# A nanobody against thioredoxin-like protein 4B

The nanobody covers a largely helical surface of thioredoxin-like protein 4B, where charged side chains lie beside aliphatic and aromatic ones. All structures and binding effects described here are computed, and none is measured in a laboratory.

Target sequence: MSYFLSKLSCKKDIDDAIKTVAEKVLVLRFGRDEDSVCLQLDEILSKTAHDLSNMASVYLVDVETAPVYTRYFDISFIPSTVFFFNGQHMKVDYGSPDHTKFVGSFKTKQDFMDLIEVIYRGAMRGKLIVRSPIDPRNIPKYDLLSPDHTKFVGSFKTKQDFMDLIEVIYRGAMRGKLIVRSPIDPRNIPKYDLLYHGI

Starting nanobody: EVQLVESGGGLVQPGGSLRLSCTASGMISIILFMGWYRQAPGNQRELAATITGRGSPYYADSVKGRFTISRDKNTVYLQMNSLKPEDTAVYYCHLDAIPATSDNGNYWGQGTQVTVSS

Computed backbone of the complex, before any changes:
Amino acid sequence: MSYFLSKLSCKKDIDDAIKTVAEKVLVLRFGRDEDSVCLQLDEILSKTAHDLSNMASVYLVDVETAPVYTRYFDISFIPSTVFFFNGQHMKVDYGSPDHTKFVGSFKTKQDFMDLIEVIYRGAMRGKLIVRSPIDPRNIPKYDLLSPDHTKFVGSFKTKQDFMDLIEVIYRGAMRGKLIVRSPIDPRNIPKYDLLYHGI
Amino acid sequence: EVQLVESGGGLVQPGGSLRLSCTASGMISIILFMGWYRQAPGNQRELAATITGRGSPYYADSVKGRFTISRDKNTVYLQMNSLKPEDTAVYYCHLDAIPATSDNGNYWGQGTQVTVSS
Repeated sequence: MSYFLSKLSCKKDIDDAIKTVAEKVLVLRFGRDEDSVCLQLDEILSKTAHDLSNMASVYLVDVETAPVYTRYFDISFIPSTVFFFNGQHMKVDYGSPDHTKFVGSFKTKQDFMDLIEVIYRGAMRGKLIVRSPIDPRNIPKYDLLSPDHTKFVGSFKTKQDFMDLIEVIYRGAMRGKLIVRSPIDPRNIPKYDLLYHGI
Repeated sequence: EVQLVESGGGLVQPGGSLRLSCTASGMISIILFMGWYRQAPGNQRELAATITGRGSPYYADSVKGRFTISRDKNTVYLQMNSLKPEDTAVYYCHLDAIPATSDNGNYWGQGTQVTVSS
């Protein structure tokens, strides 16, 4: 059964979602509604939202409407999906060099549901980073040579841009085992410091 | 309420250095970025440098290589080296945050004067 997805239209709406969504994974999909990979992802999000409603709240964000967050998360490729739990940014190690966002779509709706369950269970145990349960071979590659699908912030128009993305994927797999530190280290920061520093 | 306290401005000779600091106080949930804008007389306020809450710096072309921005918790620093007369301006601290209250999360300091002249 498909589910209508809500959009967040400005910085204030995103701020409010981060502050008010409690005891669920807040899922923010940054992208564009007309982008072909975003359409594929949004279909998966729509088909799973009802089944995940006890664990997650899913919102769409256009990359142009909240440039503060696009810059804060360093969003260079769409779709990019960011996760929060109780106002805390959740990181996901899926073999990438950057754990602050999940780049791309999913091969199956079950892959997305499995990821959300791992994030939810990790967050309920106080973790700020989780490992993706998705086989890296099952993460769809975006066609970087398509002109209409490379227009996100102007990033992917060259062979070098494509090679840079592949290098990021390989470096992430090597660094994923070494990246235990977030900008907010729970061992060294009181709970209220996490709120003030927000990472 | 969130407040920004700036310091470190002053008069310096060309080629000299200054270090600005700005501390944010109050109830802040997430710092999205902190930074420095500057306004010379007769000009519009322009970005000089900014840093995200995650530590990623950005510099205007006019200061790149000479200025270094850094952040430690709620305090942002601007190390300004090789200062030129065209760097003369009022420097304003800027914070974009998710505040604990329901206001808009954008905050400005009162400004600190930097003057570069012999």

Numbering is sequential along each chain and follows no antibody scheme. Initially, the binder's CDR1 and CDR2 loops meet target V68, Y69 and Y72, while CDR3 also reaches target K11, D15, I18 and K19. Each step mutates the running best binder and is compared with it.

## Step 1

Q: In CDR1, I28 and S29 have no stable target contact. In CDR2, R54 lies against target Y72 and hydrogen-bonds to its backbone. What does I28M/S29M/R54T do?

A: The modelled interface improves, and this becomes the running best. The binder shifts, M29 meets target K19, and M28 stays unengaged. T54 still touches Y72 but lacks the hydrogen bond. The new K19 contact may explain the gain, though this step cannot separate the mutations.

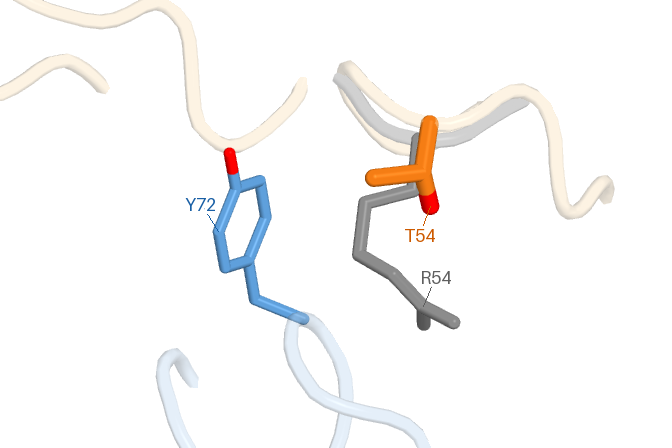
R54T beside target Y72, with the old side chain gray, the new one orange and target residues blue. In every panel, a dashed line is a polar contact in that particular model; the text counts only contacts that most of the models share.

## Step 2

Q: Y58 in CDR2 grazes target R71. In CDR3, I98 nestles among target D15, I18, K19 and Y69, and the N104 backbone hydrogen-bonds to target K11. How does Y58W/I98Y/N104Y fare?

A: It is strongly disfavored by the calculation and is dropped. No reliable binding arrangement emerges. Tyrosine may be too bulky for the space I98 fills, but either other mutation could be responsible.

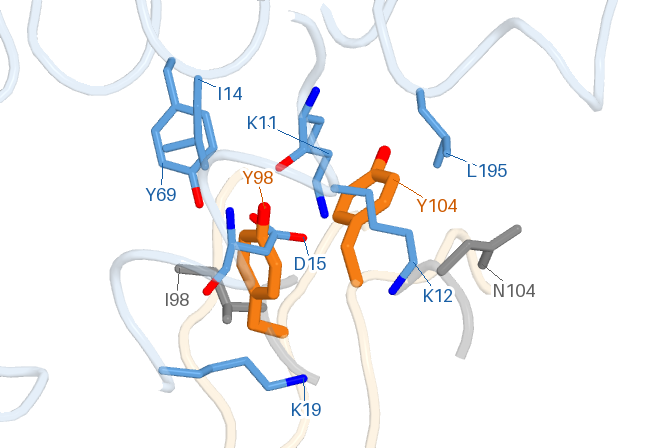
I98Y and N104Y with target residues including K11, D15, K19 and Y69.

## Step 3

Q: G53 in CDR2 only brushes target Y72. What follows from G53V?

A: Predicted affinity decreases sharply, so glycine stays. The variant cannot be placed with confidence. The loop may need a backbone conformation that glycine permits, or may lack room for a branched side chain.

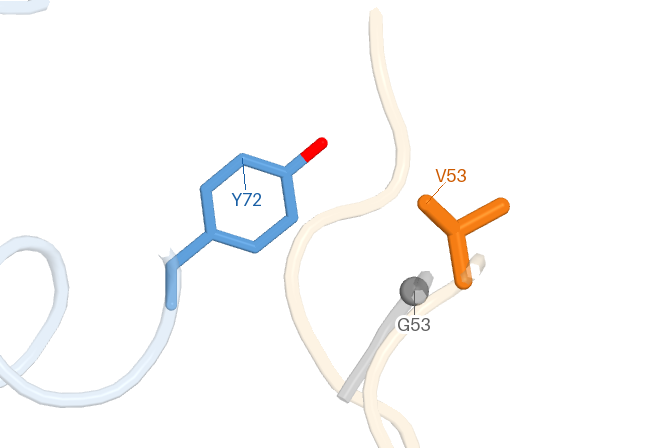
G53V beside target Y72.

## Step 4

Q: T54 rests against target Y72. What happens with T54R, which restores the original residue?

A: This is expected to be a stronger binder and becomes the running best. The pose adjusts, R54 regains its hydrogen bond to the Y72 backbone, and binder T52 meets target R71. Arginine probably reaches a backbone carbonyl that threonine cannot. The gain in step 1 therefore seems to come from the CDR1 pair, despite R54T.

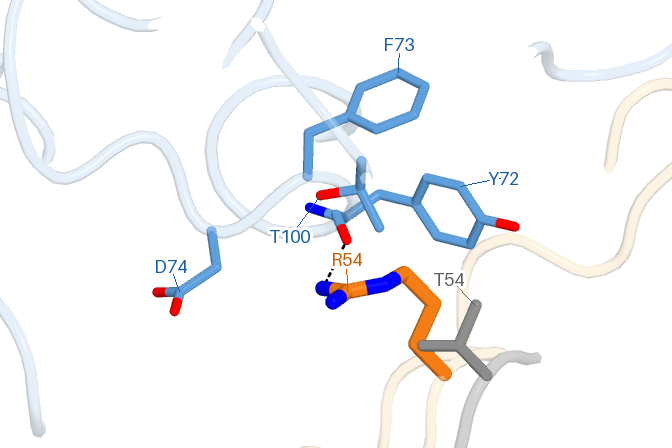
T54R with target Y72, F73, D74 and T100.

## Step 5

Q: M29 lies against target K19. What is the effect of returning to serine with M29S?

A: The modelled interface deteriorates, and M29 is kept. S29 has no stable contact, and the repositioned binder loses the backbone hydrogen bond from N104 to target K11. Methionine probably helps by reaching the hydrocarbon stretch of K19, for which serine is too short.

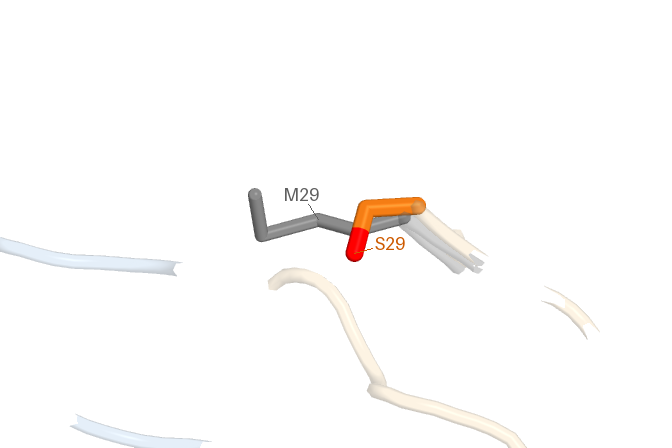
M29S, with no target residue near enough to be drawn.

## Step 6

Q: F33 in CDR1 contacts target V68 and R71. What does F33M change?

A: Predicted affinity increases greatly, making this the running best. In a shifted pose, M33 keeps those partners and adds target Y170. A flexible, unbranched hydrophobic chain plausibly fits between them better than a rigid ring, letting the binder settle against the helix bearing Y170.

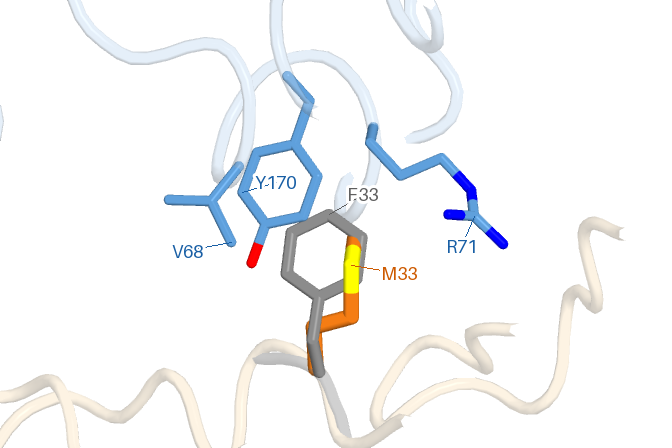
F33M with target V68, R71 and Y170.

## Step 7

Q: T101 in CDR3 hydrogen-bonds through its backbone to target K19. How does T101A compare?

A: It is predicted to be neutral and is not adopted. A101 makes the same bond, which suggests that the threonine side chain contributes little.

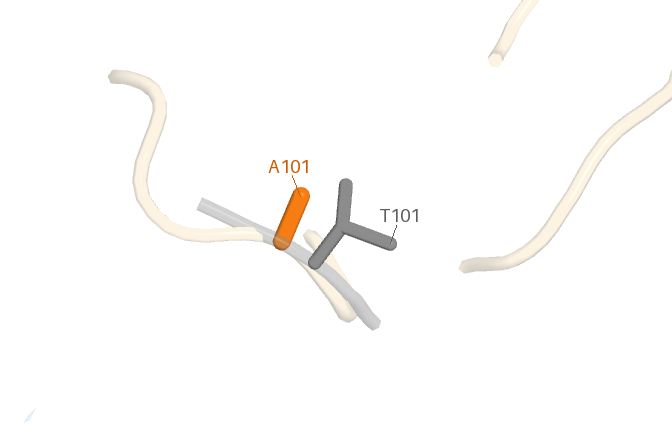
T101A, with no target residue near enough to be drawn.

## Step 8

Q: R54 hydrogen-bonds to the target Y72 backbone and touches target T100. The backbone of S56, also in CDR2, bonds to target R71, while N104 now has no lasting contact. What comes of R54Y/S56R/N104D?

A: Predicted affinity hardly changes, and the running best stands. The binder moves, and Y54 trades the Y72 bond for one to target H89. R56 keeps its backbone bond and forms a salt bridge with target D74, but approaches positively charged target K159. D104 pairs with target K177 and bonds through its backbone to target K11. The lost bond and charge repulsion may offset these additions.

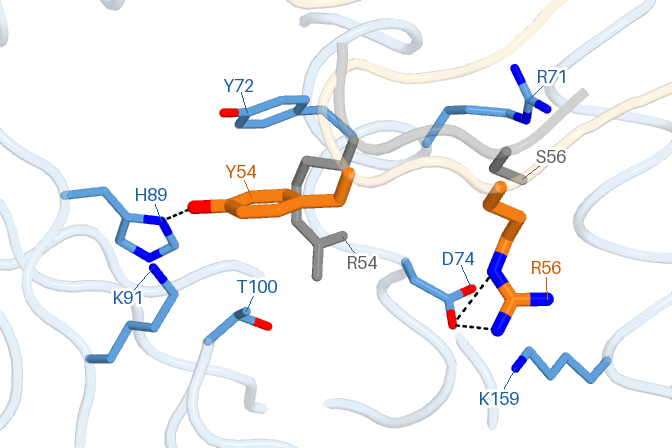
R54Y and S56R with target residues including R71, Y72, D74, H89 and K159.

## Step 9

Q: M29 contacts target K19. In CDR3, D103 has no stable partner and N106 skims target K11 and M174. What does M29Y/D103S/N106D do?

A: The modelled interface is about as good as before, so nothing is carried forward. After a shift, Y29 also lies against K19, while S103 grazes target K12 and D106 grazes target M174 and K177. A ring may cover the lysine much as methionine does, although Y29 is not tested alone.

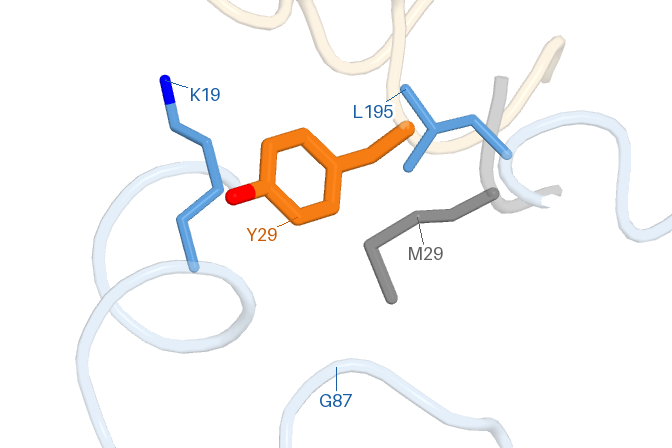
M29Y with target K19, G87 and L195.

## Step 10

Q: D96 in CDR3 forms a salt bridge with target K11 and touches target V68. What is the result of D96W?

A: The mutation is predicted to be highly deleterious and is discarded. No dependable pose is found. Tryptophan removes the charge that complements K11 and probably crowds the site too.

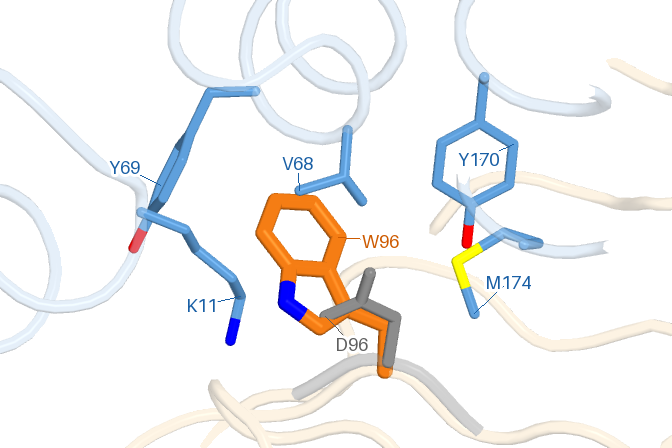
D96W with target K11, V68, Y69, Y170 and M174.

## Step 11

Q: Y58 now rests against target E167. S102 in CDR3 just reaches target K19, and N104 is unengaged. How does Y58R/S102G/N104F fare?

A: A much weaker binder is expected, and the running best remains. The G102 backbone bonds to K19, and F104 meets target D15 and K19. However, R58 sits beside target R71, which has the same charge. In the altered pose, binder M29 leaves K19, and binder L32 and D96 leave target V68. Repulsion and lost packing are plausible causes, with no single mutation isolated.

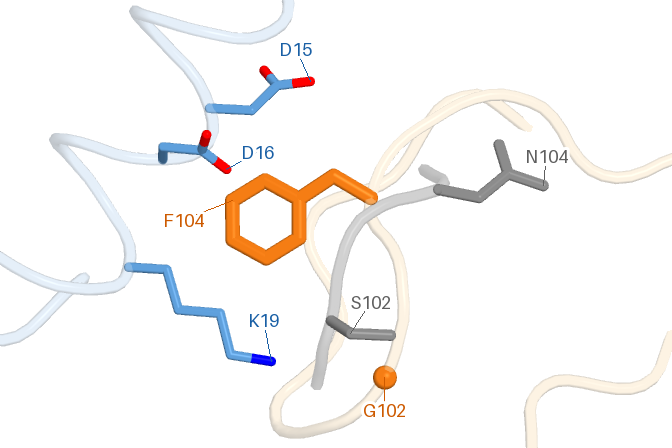
N104F and S102G with target D15, D16 and K19.

## Step 12

Q: Y107 in CDR3 has no persistent target contact. What does Y107V do?

A: The calculation neither favors nor disfavors it, and Y107 stays. V107 is likewise unengaged, which probably explains the tolerance. A hydrogen bond appears between binder Y58 and target D164 without evident benefit.

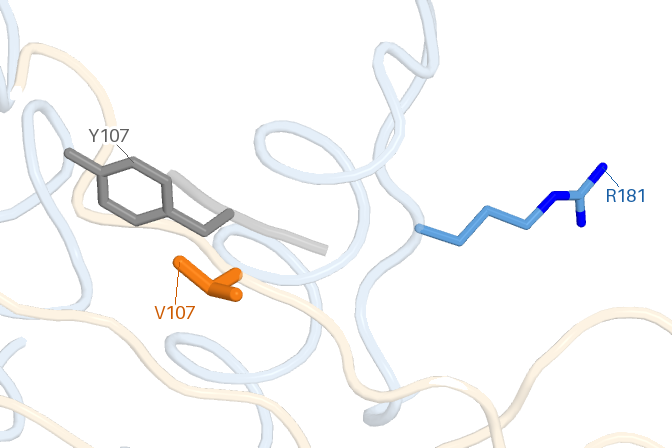
Y107V with target R181.

## Step 13

Q: T52 in CDR2 contacts target R71 and Y72. In CDR3, G105 brushes target K11, and N106 brushes target K11 and M174. What follows from T52I/G105V/N106D?

A: The modelled interface deteriorates severely, so the set is rejected. I52 additionally reaches target V68, V105 meets target D15, and D106 has no stable partner. The binder shifts and gains backbone bonds to target K19, but its M33 loses V68 and R71, and its T50 loses a hydrogen bond to R71. I52 may displace M33, though the other mutations could contribute.

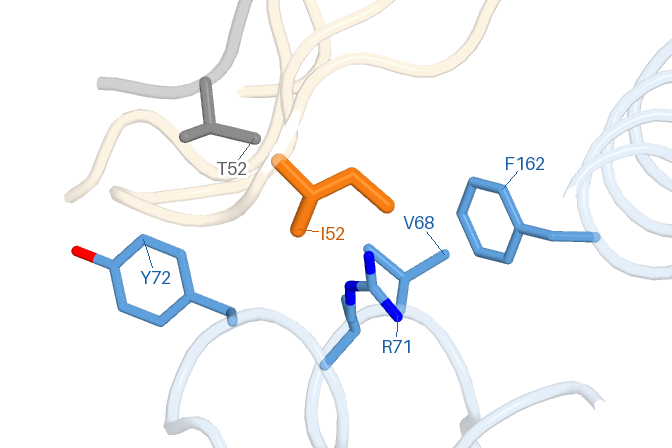
T52I with target V68, R71, Y72 and F162.

## Step 14

Q: I51 in CDR2 lightly touches target R71, H94 at the base of CDR3 lies against target M174, and N104 has no stable contact. How does I51D/H94I/N104V compare?

A: Predicted affinity decreases steeply, and the mutations are not kept. The variant has no trustworthy placement, so contacts cannot explain the result. This isoleucine usually faces a nanobody's core, where aspartate could disturb the fold, but that is conjecture.

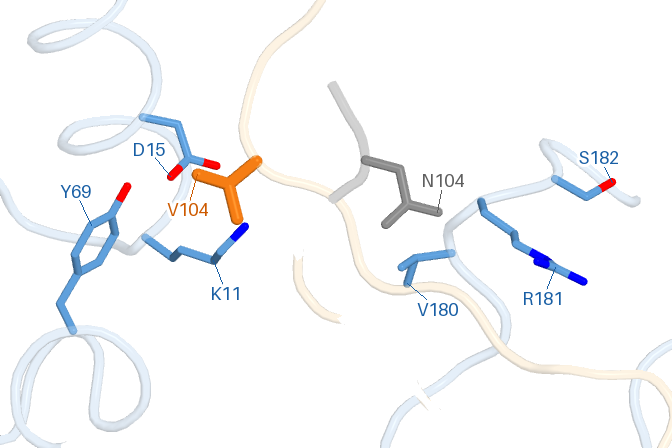
N104V with target residues including K11, D15 and Y69.

## Step 15

Q: In CDR3, the P99 backbone hydrogen-bonds to target K19, N104 is unengaged, and G105 grazes target K11. What does P99Y/N104Q/G105Y do?

A: The combination is predicted to be neutral, leaving the running best unchanged. Y99 only skims K19, and Q104 stays free. Y105 lies across target D15, D16 and K19, hydrogen-bonding to D16, and binder D103 forms a salt bridge with K19. The shift also separates binder M33 from target R71, binder D96 from target V68, and binder A97 from K11. Gains and losses appear to cancel.

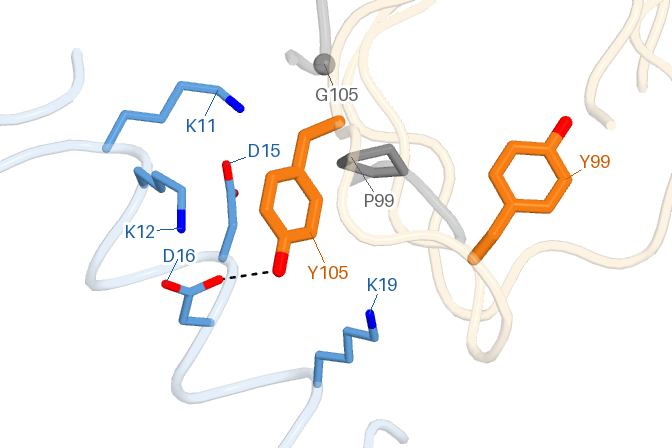
G105Y and P99Y with target K11, K12, D15, D16 and K19.

## What this target wants from a binder

The best design is I28M/S29M/F33M, from step 6. It has a confidently modelled interface and is expected to be a much stronger binder than the starting nanobody.

Final nanobody: EVQLVESGGGLVQPGGSLRLSCTASGMMMIILMMGWYRQAPGNQRELAATITGRGSPYYADSVKGRFTISRDKNTVYLQMNSLKPEDTAVYYCHLDAIPATSDNGNYWGQGTQVTVSS

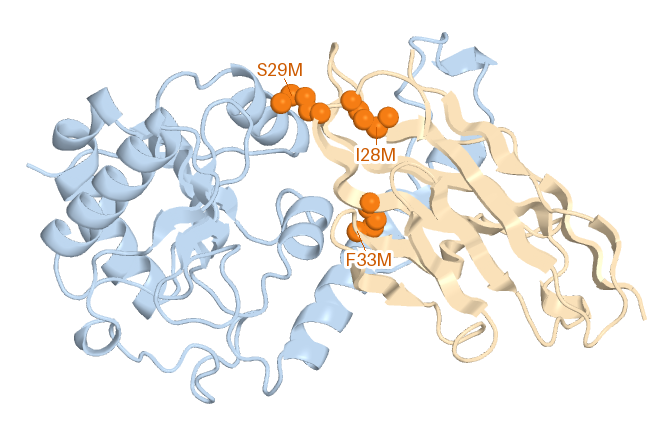
The final complex, with the target pale blue, the binder pale orange and side chains that differ from the start as orange spheres.

The predictions favor a flexible hydrophobic side chain at binder position 33, where methionine spans target V68, R71 and Y170. They favor a long side chain at 29 against target K19, and arginine over threonine at 54 for bonding to the target Y72 backbone. They also favor keeping acidic D96 opposite target K11, and glycine at 53. M28 has no demonstrated role.

Other contacts are not tested individually. Hydrophobic binder residues L32 and I98 cover the patch around target Y69, T50 hydrogen-bonds to target R71, and the CDR3 backbone holds target K11 and K19. The binder's framework residues Y37, Q44 and L47 meet target M174, R175 and R171, respectively.

The calculations tolerate smaller side chains at binder positions 101 and 107, but disfavor valine at 53, tryptophan at 96 and serine at 29. Combined mutations suggest caution with bulk at 98, positive charge at 58 and changes that pull the binder away from target V68 and R71. Extra contacts bring no predicted gain when they come at the cost of these established ones.